The target is thioredoxin from Diorhovirus, possibly one domain of it, and the binder is a 72-residue minibinder.

Target sequence: MTVALIRTKGCQGCNIMVDILMQVVKAYAGSSGISFLIFDKTDVPNVILQYLGIKDFPTLVITSFERIVFDEEVVNCTLPKCKGDYFTILEGTQRYVDVTAAIEKYR

Starting binder, the first lead: GELEKIYERLKKMSISDLAAYFFNVVAALQNASGSPFFFIGEPSFDPKDRSVEYYAKIFKLARKVLKEREKQ

Here is the predicted structure of the unmutated complex.
């Protein structure tokens, strides 16, 4: 699972969301299988932003993709996670409890 | 070699798979580099005993494929 915050410059809601994400990271310290990332909007390819429908910031992107992506095993994946919706998108400034609820729903 | 195989795989991925791959590659690169953009926590995958240079090359390949699709 990867939890990625996408932010932009001069965004007050983004700064609030960074602080909330840091609290979430602390709460999940020592947990396995969860990566936490922060992106500037400019670091995410436009084709991904368009595919996910991300137009406003901050936005939190939660993936449930497995760790085997770097080898040949992904090509023939028939598991539901490979053919289903990989992404949960939370637009705007979120509450701490809504972020943790989203993480727990897909763990 | 290995990078050419990965590039050919990335070209065949759906946009959904490729987007997921992109986020996982960034997580691996940040974990391997000790990037200040990576918060405390365990990666969602086991980054093999690979160098920052290796993951940087994979990241560049992923971005290249994404850019090619953006132009189509």
């Amino acid at each position: 699972m990867t939890v990625a915050l996408i932010r932009t410059k001069g965004c007050q809601g983004c700064n609030i969301m960074v602080d909330i994400l840091m609290q979430v990271v602390k709460a999940y310290a020592g947990s396995s299988g969860i990566s936490f990332l922060i992106f500037d909007k400019t670091d995410v390819p436009n084709v991904i932003l368009q595919y996910l429908g991300i137009k406003d910031f901050p936005t939190l992107v939660i993936t449930s993709f497995e760790r085997i992506v770097f080898d040949e095993e992904v090509v023939n994946c028939t598991l539901p996670k490979c053919k289903g919706d990989y992404f949960t998108i939370l637009e705007g400034t979120q509450r701490y409890v809504d972020v943790t609820a989203a993480i727990e729903k897909y763990r | 070699g290995e990078l050419e195989k990965i590039y050919e795989r990335l070209k065949k991925m759906s946009i959904s798979d490729l987007a997921a791959y992109f986020f996982n590659v960034v997580a691996a690169l940040q974990n391997a580099s000790g990037s200040p953009f990576f918060f405390i926590g365990e990666p969602s995958f086991d980054p093999k005993d690979r160098s920052v240079e290796y993951y940087a090359k994979i990241f560049k390949l992923a971005r290249k494929v994404l850019k090619e699709r953006e132009k189509q």

Every structure and every outcome described here is computed, and no experiment has yet checked any of them.

Q: Start with Phe22Met/Phe39Leu/Glu42Arg. Phe22, on the binder's second helix, packs against the target's Phe39, Pro45 and Ile48. Phe39, in the loop after that helix, covers the target's Met22, Val25 and Ile38. Glu42, further along the loop, touches the target's Ser31 and Ser32 and pairs backbone to backbone with its Ile34. Does this variant gain or lose affinity for the target?

A: It is predicted to lose affinity, by a large margin. The model no longer settles on a believable docked pose, so there are no new contacts to read. Two aromatic side chains go and a charge is reversed, all at once; any of these could plausibly hurt, and the trial can't say which matters most. The starting design remains the current lead.

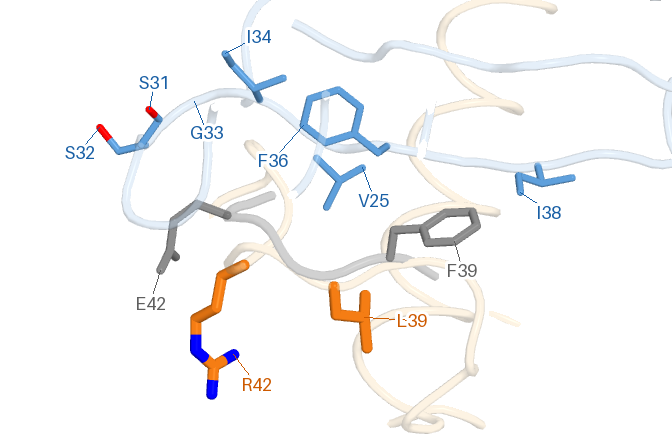
Phe39Leu and Glu42Arg laid onto the earlier design's pose, with old side chains in gray, new ones in orange and target residues in blue, including Val25, Ser31, Ser32, Ile34 and Ile38. In every panel, a dashed line is a polar contact in that particular model; some don't hold up in repeat predictions, and the text doesn't count them.

Q: Tyr21 sits on the second helix and packs against the target's Phe70. What is the net effect on binding when the current lead is altered to give Tyr21Phe?

A: No net effect is predicted. Phe21 still lies against Phe70 and also reaches the target's Ile68. The edit removes only a hydroxyl and keeps the aromatic ring, which probably explains why so little changes. The lead stays as it was.

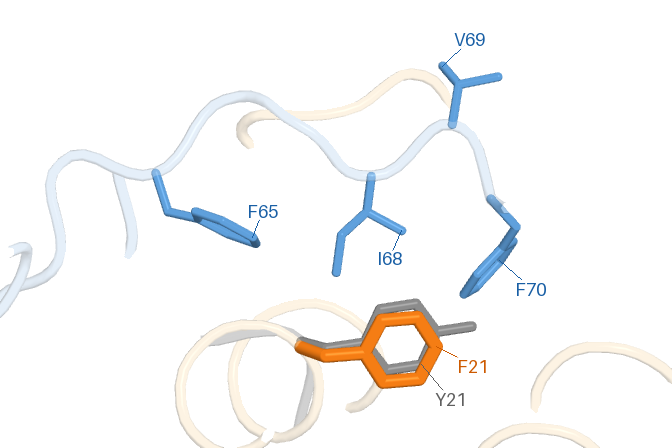
Tyr21Phe beside the target's Phe65, Ile68, Val69 and Phe70.

Q: Next comes Ser16Glu/Ile40Val/Glu70Ile. Ser16, near the start of the second helix, hydrogen-bonds to the target's Tyr51 and packs on Tyr51 and Tyr86. Ile40, in the loop, makes only slight contact with the target's Val25 and Phe36. Glu70, near the end of the third helix, packs on the target's Asn46 and Val47. Does the combination weaken binding?

A: Yes, and the predicted drop is large. Glu16 still packs on both tyrosines but loses the hydrogen bond. Val40 gains a backbone pairing with the target's Ile38 and packs on its Phe39, while Ile70 keeps Val47 and lets go of Asn46. Elsewhere, Arg9 loses its hydrogen bond to the backbone of the target's Glu72, and Phe45 comes away from Phe70. These losses may contribute, but three edits arrived together and none can be singled out. The lead is unchanged.

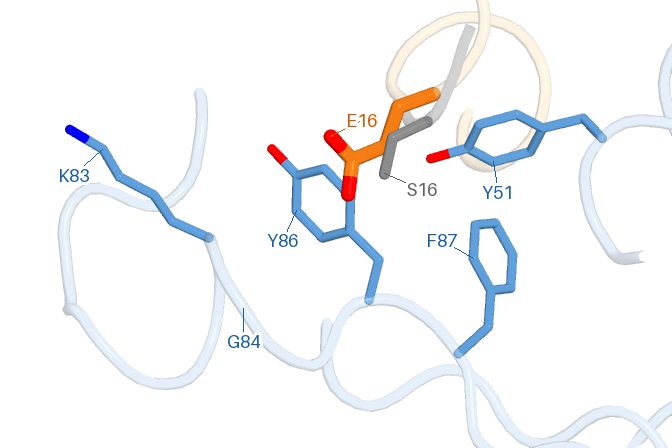
Ser16Glu near the target's Tyr51, Lys83, Gly84, Tyr86 and Phe87.

Q: Phe23, in the middle of the second helix, packs against five target residues: Ala4, Phe39, Ile48, Val61 and Phe87. Would you expect Phe23Leu to help this binder engage the target?

A: No, it is expected to hinder engagement. Leu23 keeps only the contact with Phe39. Leucine is greasy too, but smaller and without an aromatic ring, so it likely fills this pocket less well. The lead keeps Phe23.

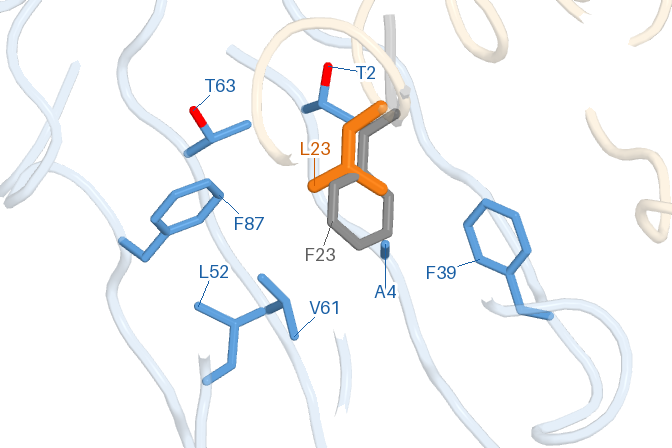
Phe23Leu among the target's Ala4, Phe39, Leu52, Val61 and Phe87.

Q: Ala27, towards the end of the second helix, packs on the target's Leu37. Is Ala27Asp an edit I'd regret ordering?

A: Probably; binding is predicted to get worse. Asp27 finds a hydrogen bond with the target's Ser35 but gives up Leu37, and Asn24 loses its hydrogen bond to the target's Thr2. A plausible reading is that one new polar contact doesn't repay putting a charge where a small nonpolar side chain met a leucine. The edit is not carried forward.

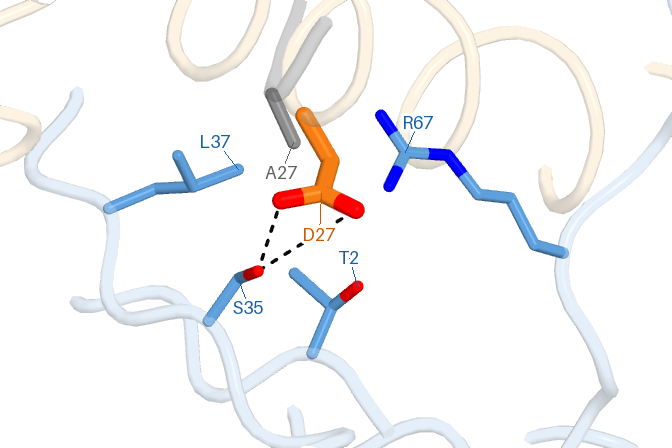
Ala27Asp near the target's Thr2, Ser35, Leu37 and Arg67.

Q: Back to position 21, where the lead's Tyr21 packs on the target's Phe70. Is binding preserved, improved or reduced following Tyr21Leu?

A: Preserved, according to the prediction. Leu21 touches both Ile68 and Phe70, much as phenylalanine did. Arg9 shifts from the target's Glu72 to Phe70, and Val25 loses its own contact with Phe70. It seems that a sizeable nonpolar side chain suffices here, aromatic or not. The lead still carries Tyr21.

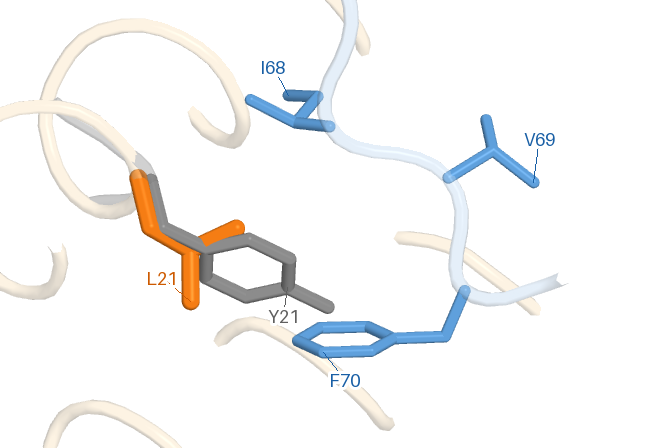
Tyr21Leu with the target's Ile68, Val69 and Phe70.

Q: Lys5, on the first helix, lies at the rim of the interface and only grazes the target's Glu72. Does Lys5Met gain or lose affinity?

A: Neither; predicted affinity is unchanged. Met5 has no lasting contact with the target, and Arg9 nearby loses its hydrogen bond and packing to Glu72. Since Lys5 was doing little to begin with, there was probably little to lose by replacing it. The lead stands.

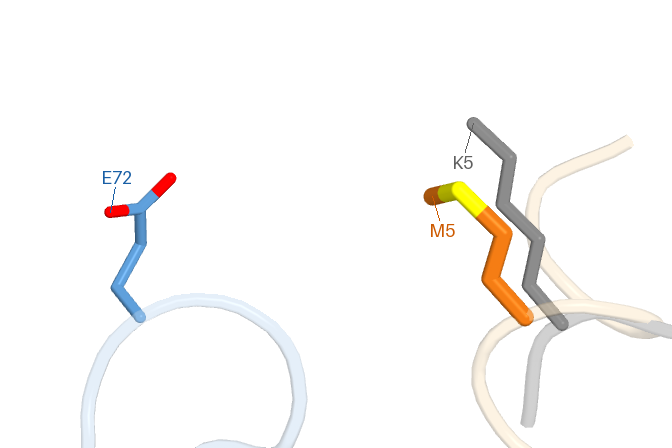
Lys5Met and the target's Glu72.

Q: Pro43, in the loop between the second and third helices, has only slight contact with the target's Gly33 and Ser35. What is the net effect of Pro43His?

A: No net effect on binding is predicted, although the modelled pose shifts. His43 makes no lasting contact. Ile40 picks up the target's Phe39, while Ala27 loses Leu37 and Arg9 loses its hydrogen bond to the backbone of Glu72. The contacts don't explain why these changes balance out. The lead keeps Pro43.

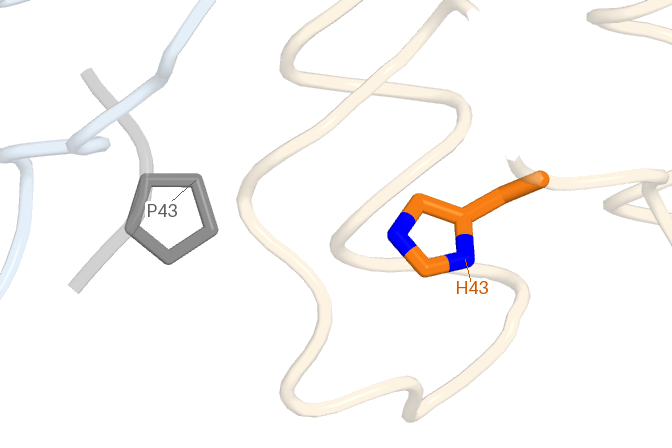
Pro43His, with the old binder laid onto the new pose and no target residue close enough to be drawn.

Q: Now Asp17Glu/Phe39Glu/Pro43Ile. Asp17, on the second helix, hydrogen-bonds to the target's Tyr86. Phe39 packs on the target's Met22, Val25 and Ile38, and Pro43 sits lightly by Gly33 and Ser35. Does this set weaken binding?

A: No, predicted binding looks unaffected, though the pose moves again. Glu17 hardly reaches Tyr86, and Ile43 has no steady contact. Glu39 forms a salt bridge with the target's Arg7, a natural match of opposite charges that may offset some of the lost packing. Phe37 also takes up contacts with Met22 and Ile38. With three edits together, their separate effects remain unknown, and the lead is kept.

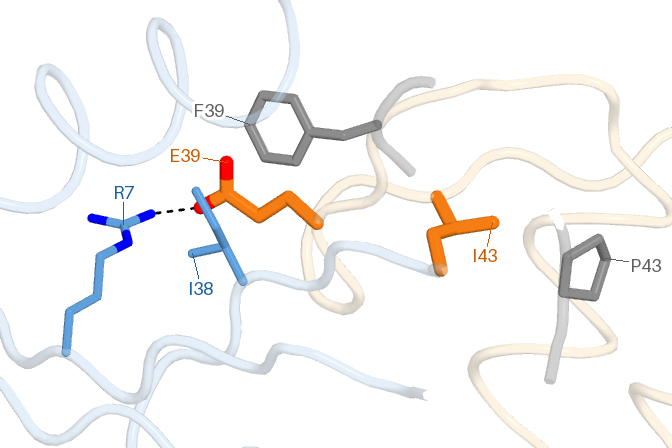
Phe39Glu and Pro43Ile near the target's Arg7 and Ile38, with the old binder laid onto the new pose.

Q: Ala28, on the second helix, packs on the target's Phe70. Would you expect Ala28Val to help this binder engage the target?

A: No; engagement is predicted to stay about the same. The bulkier Val28 packs on the target's Arg67 instead of Phe70, and Glu42 loses its contacts with Ser32 and Ile34. One modest contact appears to have been traded for another. The lead retains Ala28.

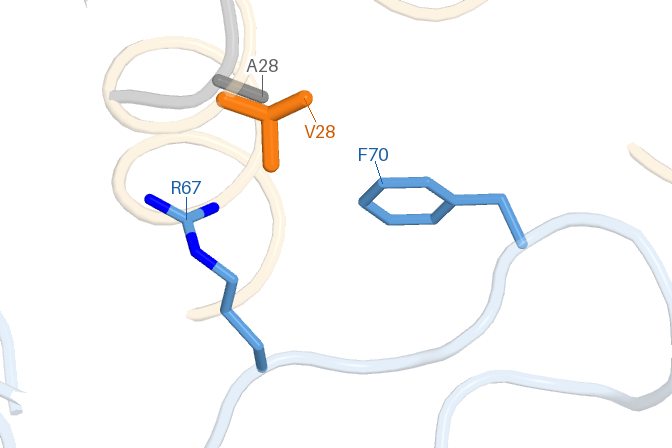
Ala28Val beside the target's Arg67 and Phe70.

Q: Ala19 is on the second helix, tucked against the target's Ile48 and Phe87. Would I regret ordering Ala19Tyr?

A: Probably; binding is predicted to get much worse, and the model offers no docked pose it can trust. Tyrosine is far larger than alanine, so the likely problem is a lack of room where the helix meets the target. Ala19 stays in the lead.

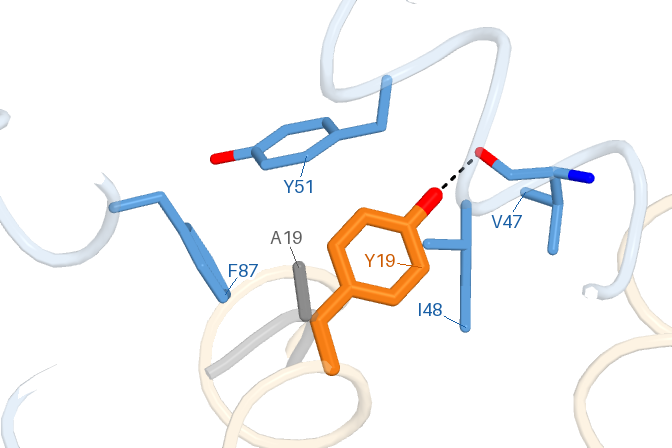
Ala19Tyr against the target's Val47, Ile48, Tyr51 and Phe87.

Q: Consider Tyr21Asp/Ala27Leu/Gln30Leu, all on the second helix. Tyr21 packs on the target's Phe70, Ala27 on its Leu37, and Gln30 lightly brushes Leu37 and Ile38. Is binding preserved, improved or reduced?

A: Reduced, and heavily, by the model's estimate. No reliable pose emerges, so the new contacts can't be described. Placing a charged aspartate where Tyr21 met Phe70 is one plausible cause, given that phenylalanine and leucine were both tolerated there, but the two leucines could also be at fault. None of the three is carried forward.

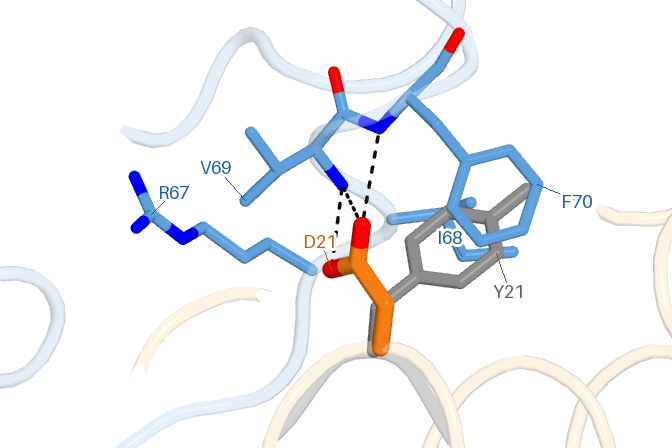
Tyr21Asp near the target's Arg67, Ile68, Val69 and Phe70.

Q: Glu42Gly/Leu66Val/Glu70Asn changes the loop and the third helix. Glu42 touches the target's Ser31 and Ser32 and pairs with Ile34 through its backbone. Leu66 packs on the target's Pro45, Val47 and Ile48, and Glu70 on Asn46 and Val47. Does the variant gain or lose affinity?

A: It is predicted to lose a great deal of affinity, again without a dependable pose. Val66 and Asn70 are both smaller than the residues they replace, which may loosen the third helix's grip, but the trial can't separate them from Glu42Gly. The lead is unchanged.

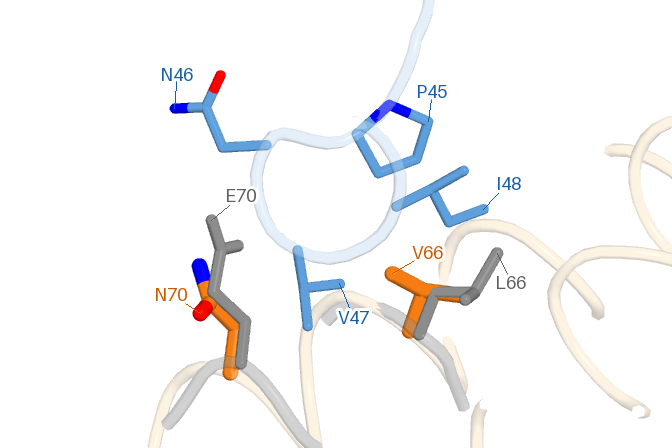
Leu66Val and Glu70Asn near the target's Pro45, Asn46, Val47 and Ile48.

Q: Position 19 again, where Ala19 packs on the target's Ile48 and Phe87. What is the net effect of Ala19Pro?

A: A large net loss in predicted binding. Pro19 actually touches more of the target, adding Tyr51 and Leu52, yet the pose shifts, and both Ser16's hydrogen bond to Tyr51 and Arg9's contacts with Glu72 disappear. Proline fits poorly inside a helix, so the helix itself is probably disturbed. Ala19 remains.

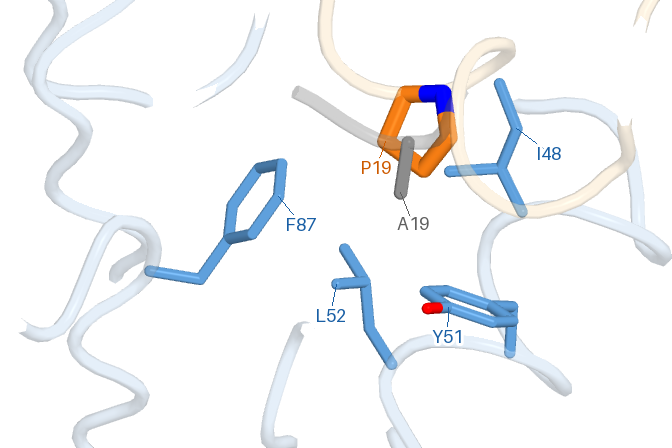
Ala19Pro with the target's Ile48, Tyr51, Leu52 and Phe87.

Q: Ala20, next along the second helix, packs on the target's Phe65. Does Ala20Leu weaken binding?

A: No, it is predicted to strengthen it. Leu20 keeps Phe65 and adds the target's Thr63 and Tyr86. Ser44 also gains a hydrogen bond to the backbone of the target's Glu66, while Ser16 loses its bond to Tyr51. As this is a single edit, the gain belongs to it, most likely because the larger nonpolar side chain covers more of the surface. Ala20Leu is carried forward, and the design containing it becomes the current lead.

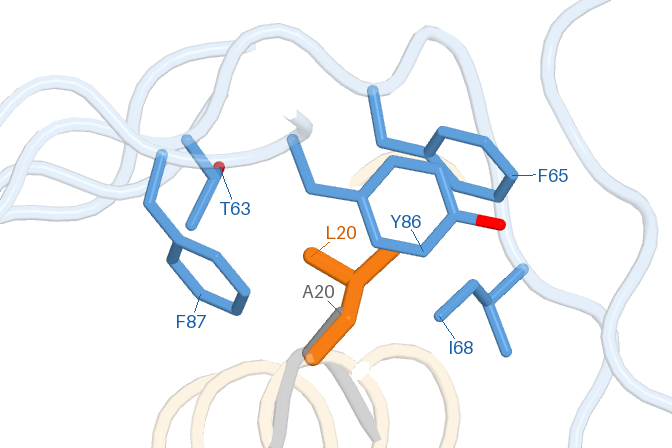
Ala20Leu among the target's Thr63, Phe65, Ile68, Tyr86 and Phe87.

Q: On that new lead comes Ser16Lys/Gly41Ser/Arg50Pro. Ser16 now packs on the target's Tyr51 and Tyr86 without a hydrogen bond. Gly41, in the loop, pairs backbone to backbone with the target's Ile34, and Arg50, later in the loop, has no steady contact. Would you expect this set to help the binder engage the target?

A: Yes, it is predicted to help. Lys16 keeps both tyrosines and hydrogen-bonds to the backbone of the target's Cys82 and Gly84. Ser41 hydrogen-bonds to the target's Asp43 through both its backbone and its side chain. Pro50 still touches nothing. Gln30 gains a hydrogen bond to the backbone of Phe36, though Asn24 loses Thr2 and Ala27 loses Leu37. The new polar contacts probably contribute, but the gain belongs to the set, not to any one edit. All three are carried forward.

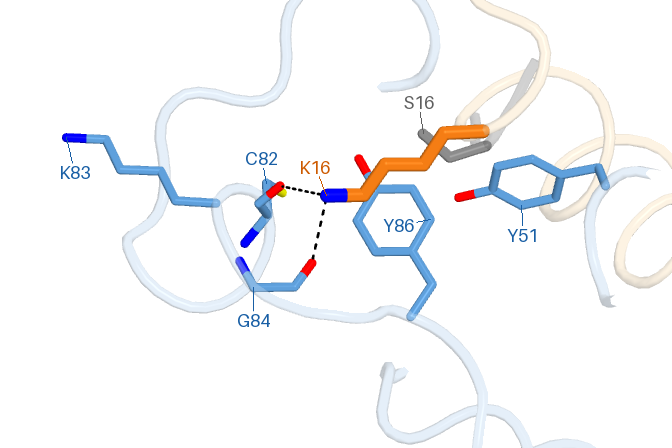
Ser16Lys near the target's Tyr51, Cys82, Lys83, Gly84 and Tyr86.

That makes the best design of the run the starting binder plus Ala20Leu, Ser16Lys, Gly41Ser and Arg50Pro: GELEKIYERLKKMSIKDLALYFFNVVAALQNASGSPFFFISEPSFDPKDPSVEYYAKIFKLARKVLKEREKQ

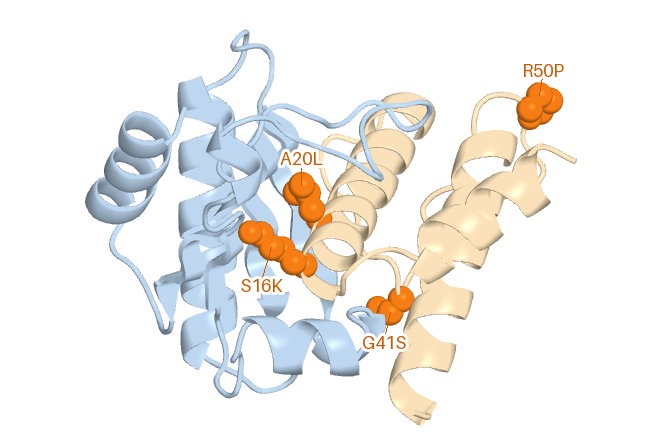
The whole final complex, with the target in pale blue, the binder in pale orange and the side chains that differ from the start as orange spheres.

So what does this target want from a binder? The predictions favor a second helix that presents a mostly nonpolar face. Position 23 wants phenylalanine, deep among Ala4, Phe39, Ile48, Val61 and Phe87 of the target; leucine falls short. Position 19 wants to stay small, and both tyrosine and proline are predicted to do serious harm. Position 20 has room for leucine against Thr63, Phe65 and Tyr86. Position 21 accepts tyrosine, phenylalanine or leucine facing Phe70, while aspartate appears only in a failed combination and is best treated with suspicion.

At the edges, polar groups can earn a place. Lysine at 16 and serine at 41 both find hydrogen-bonding partners on the target, though their separate worth is untested. At position 27, by contrast, a charge is predicted to cost binding.

Phe22, Leu66 and Glu70 hold contacts in the final model and were changed only in combinations that fared badly, so keeping them is the cautious choice. Position 39 is less clear: leucine was part of a poor set, glutamate part of a neutral one. Positions 5, 28 and 43 tolerated the edits tried, and offer little sign of easy gains.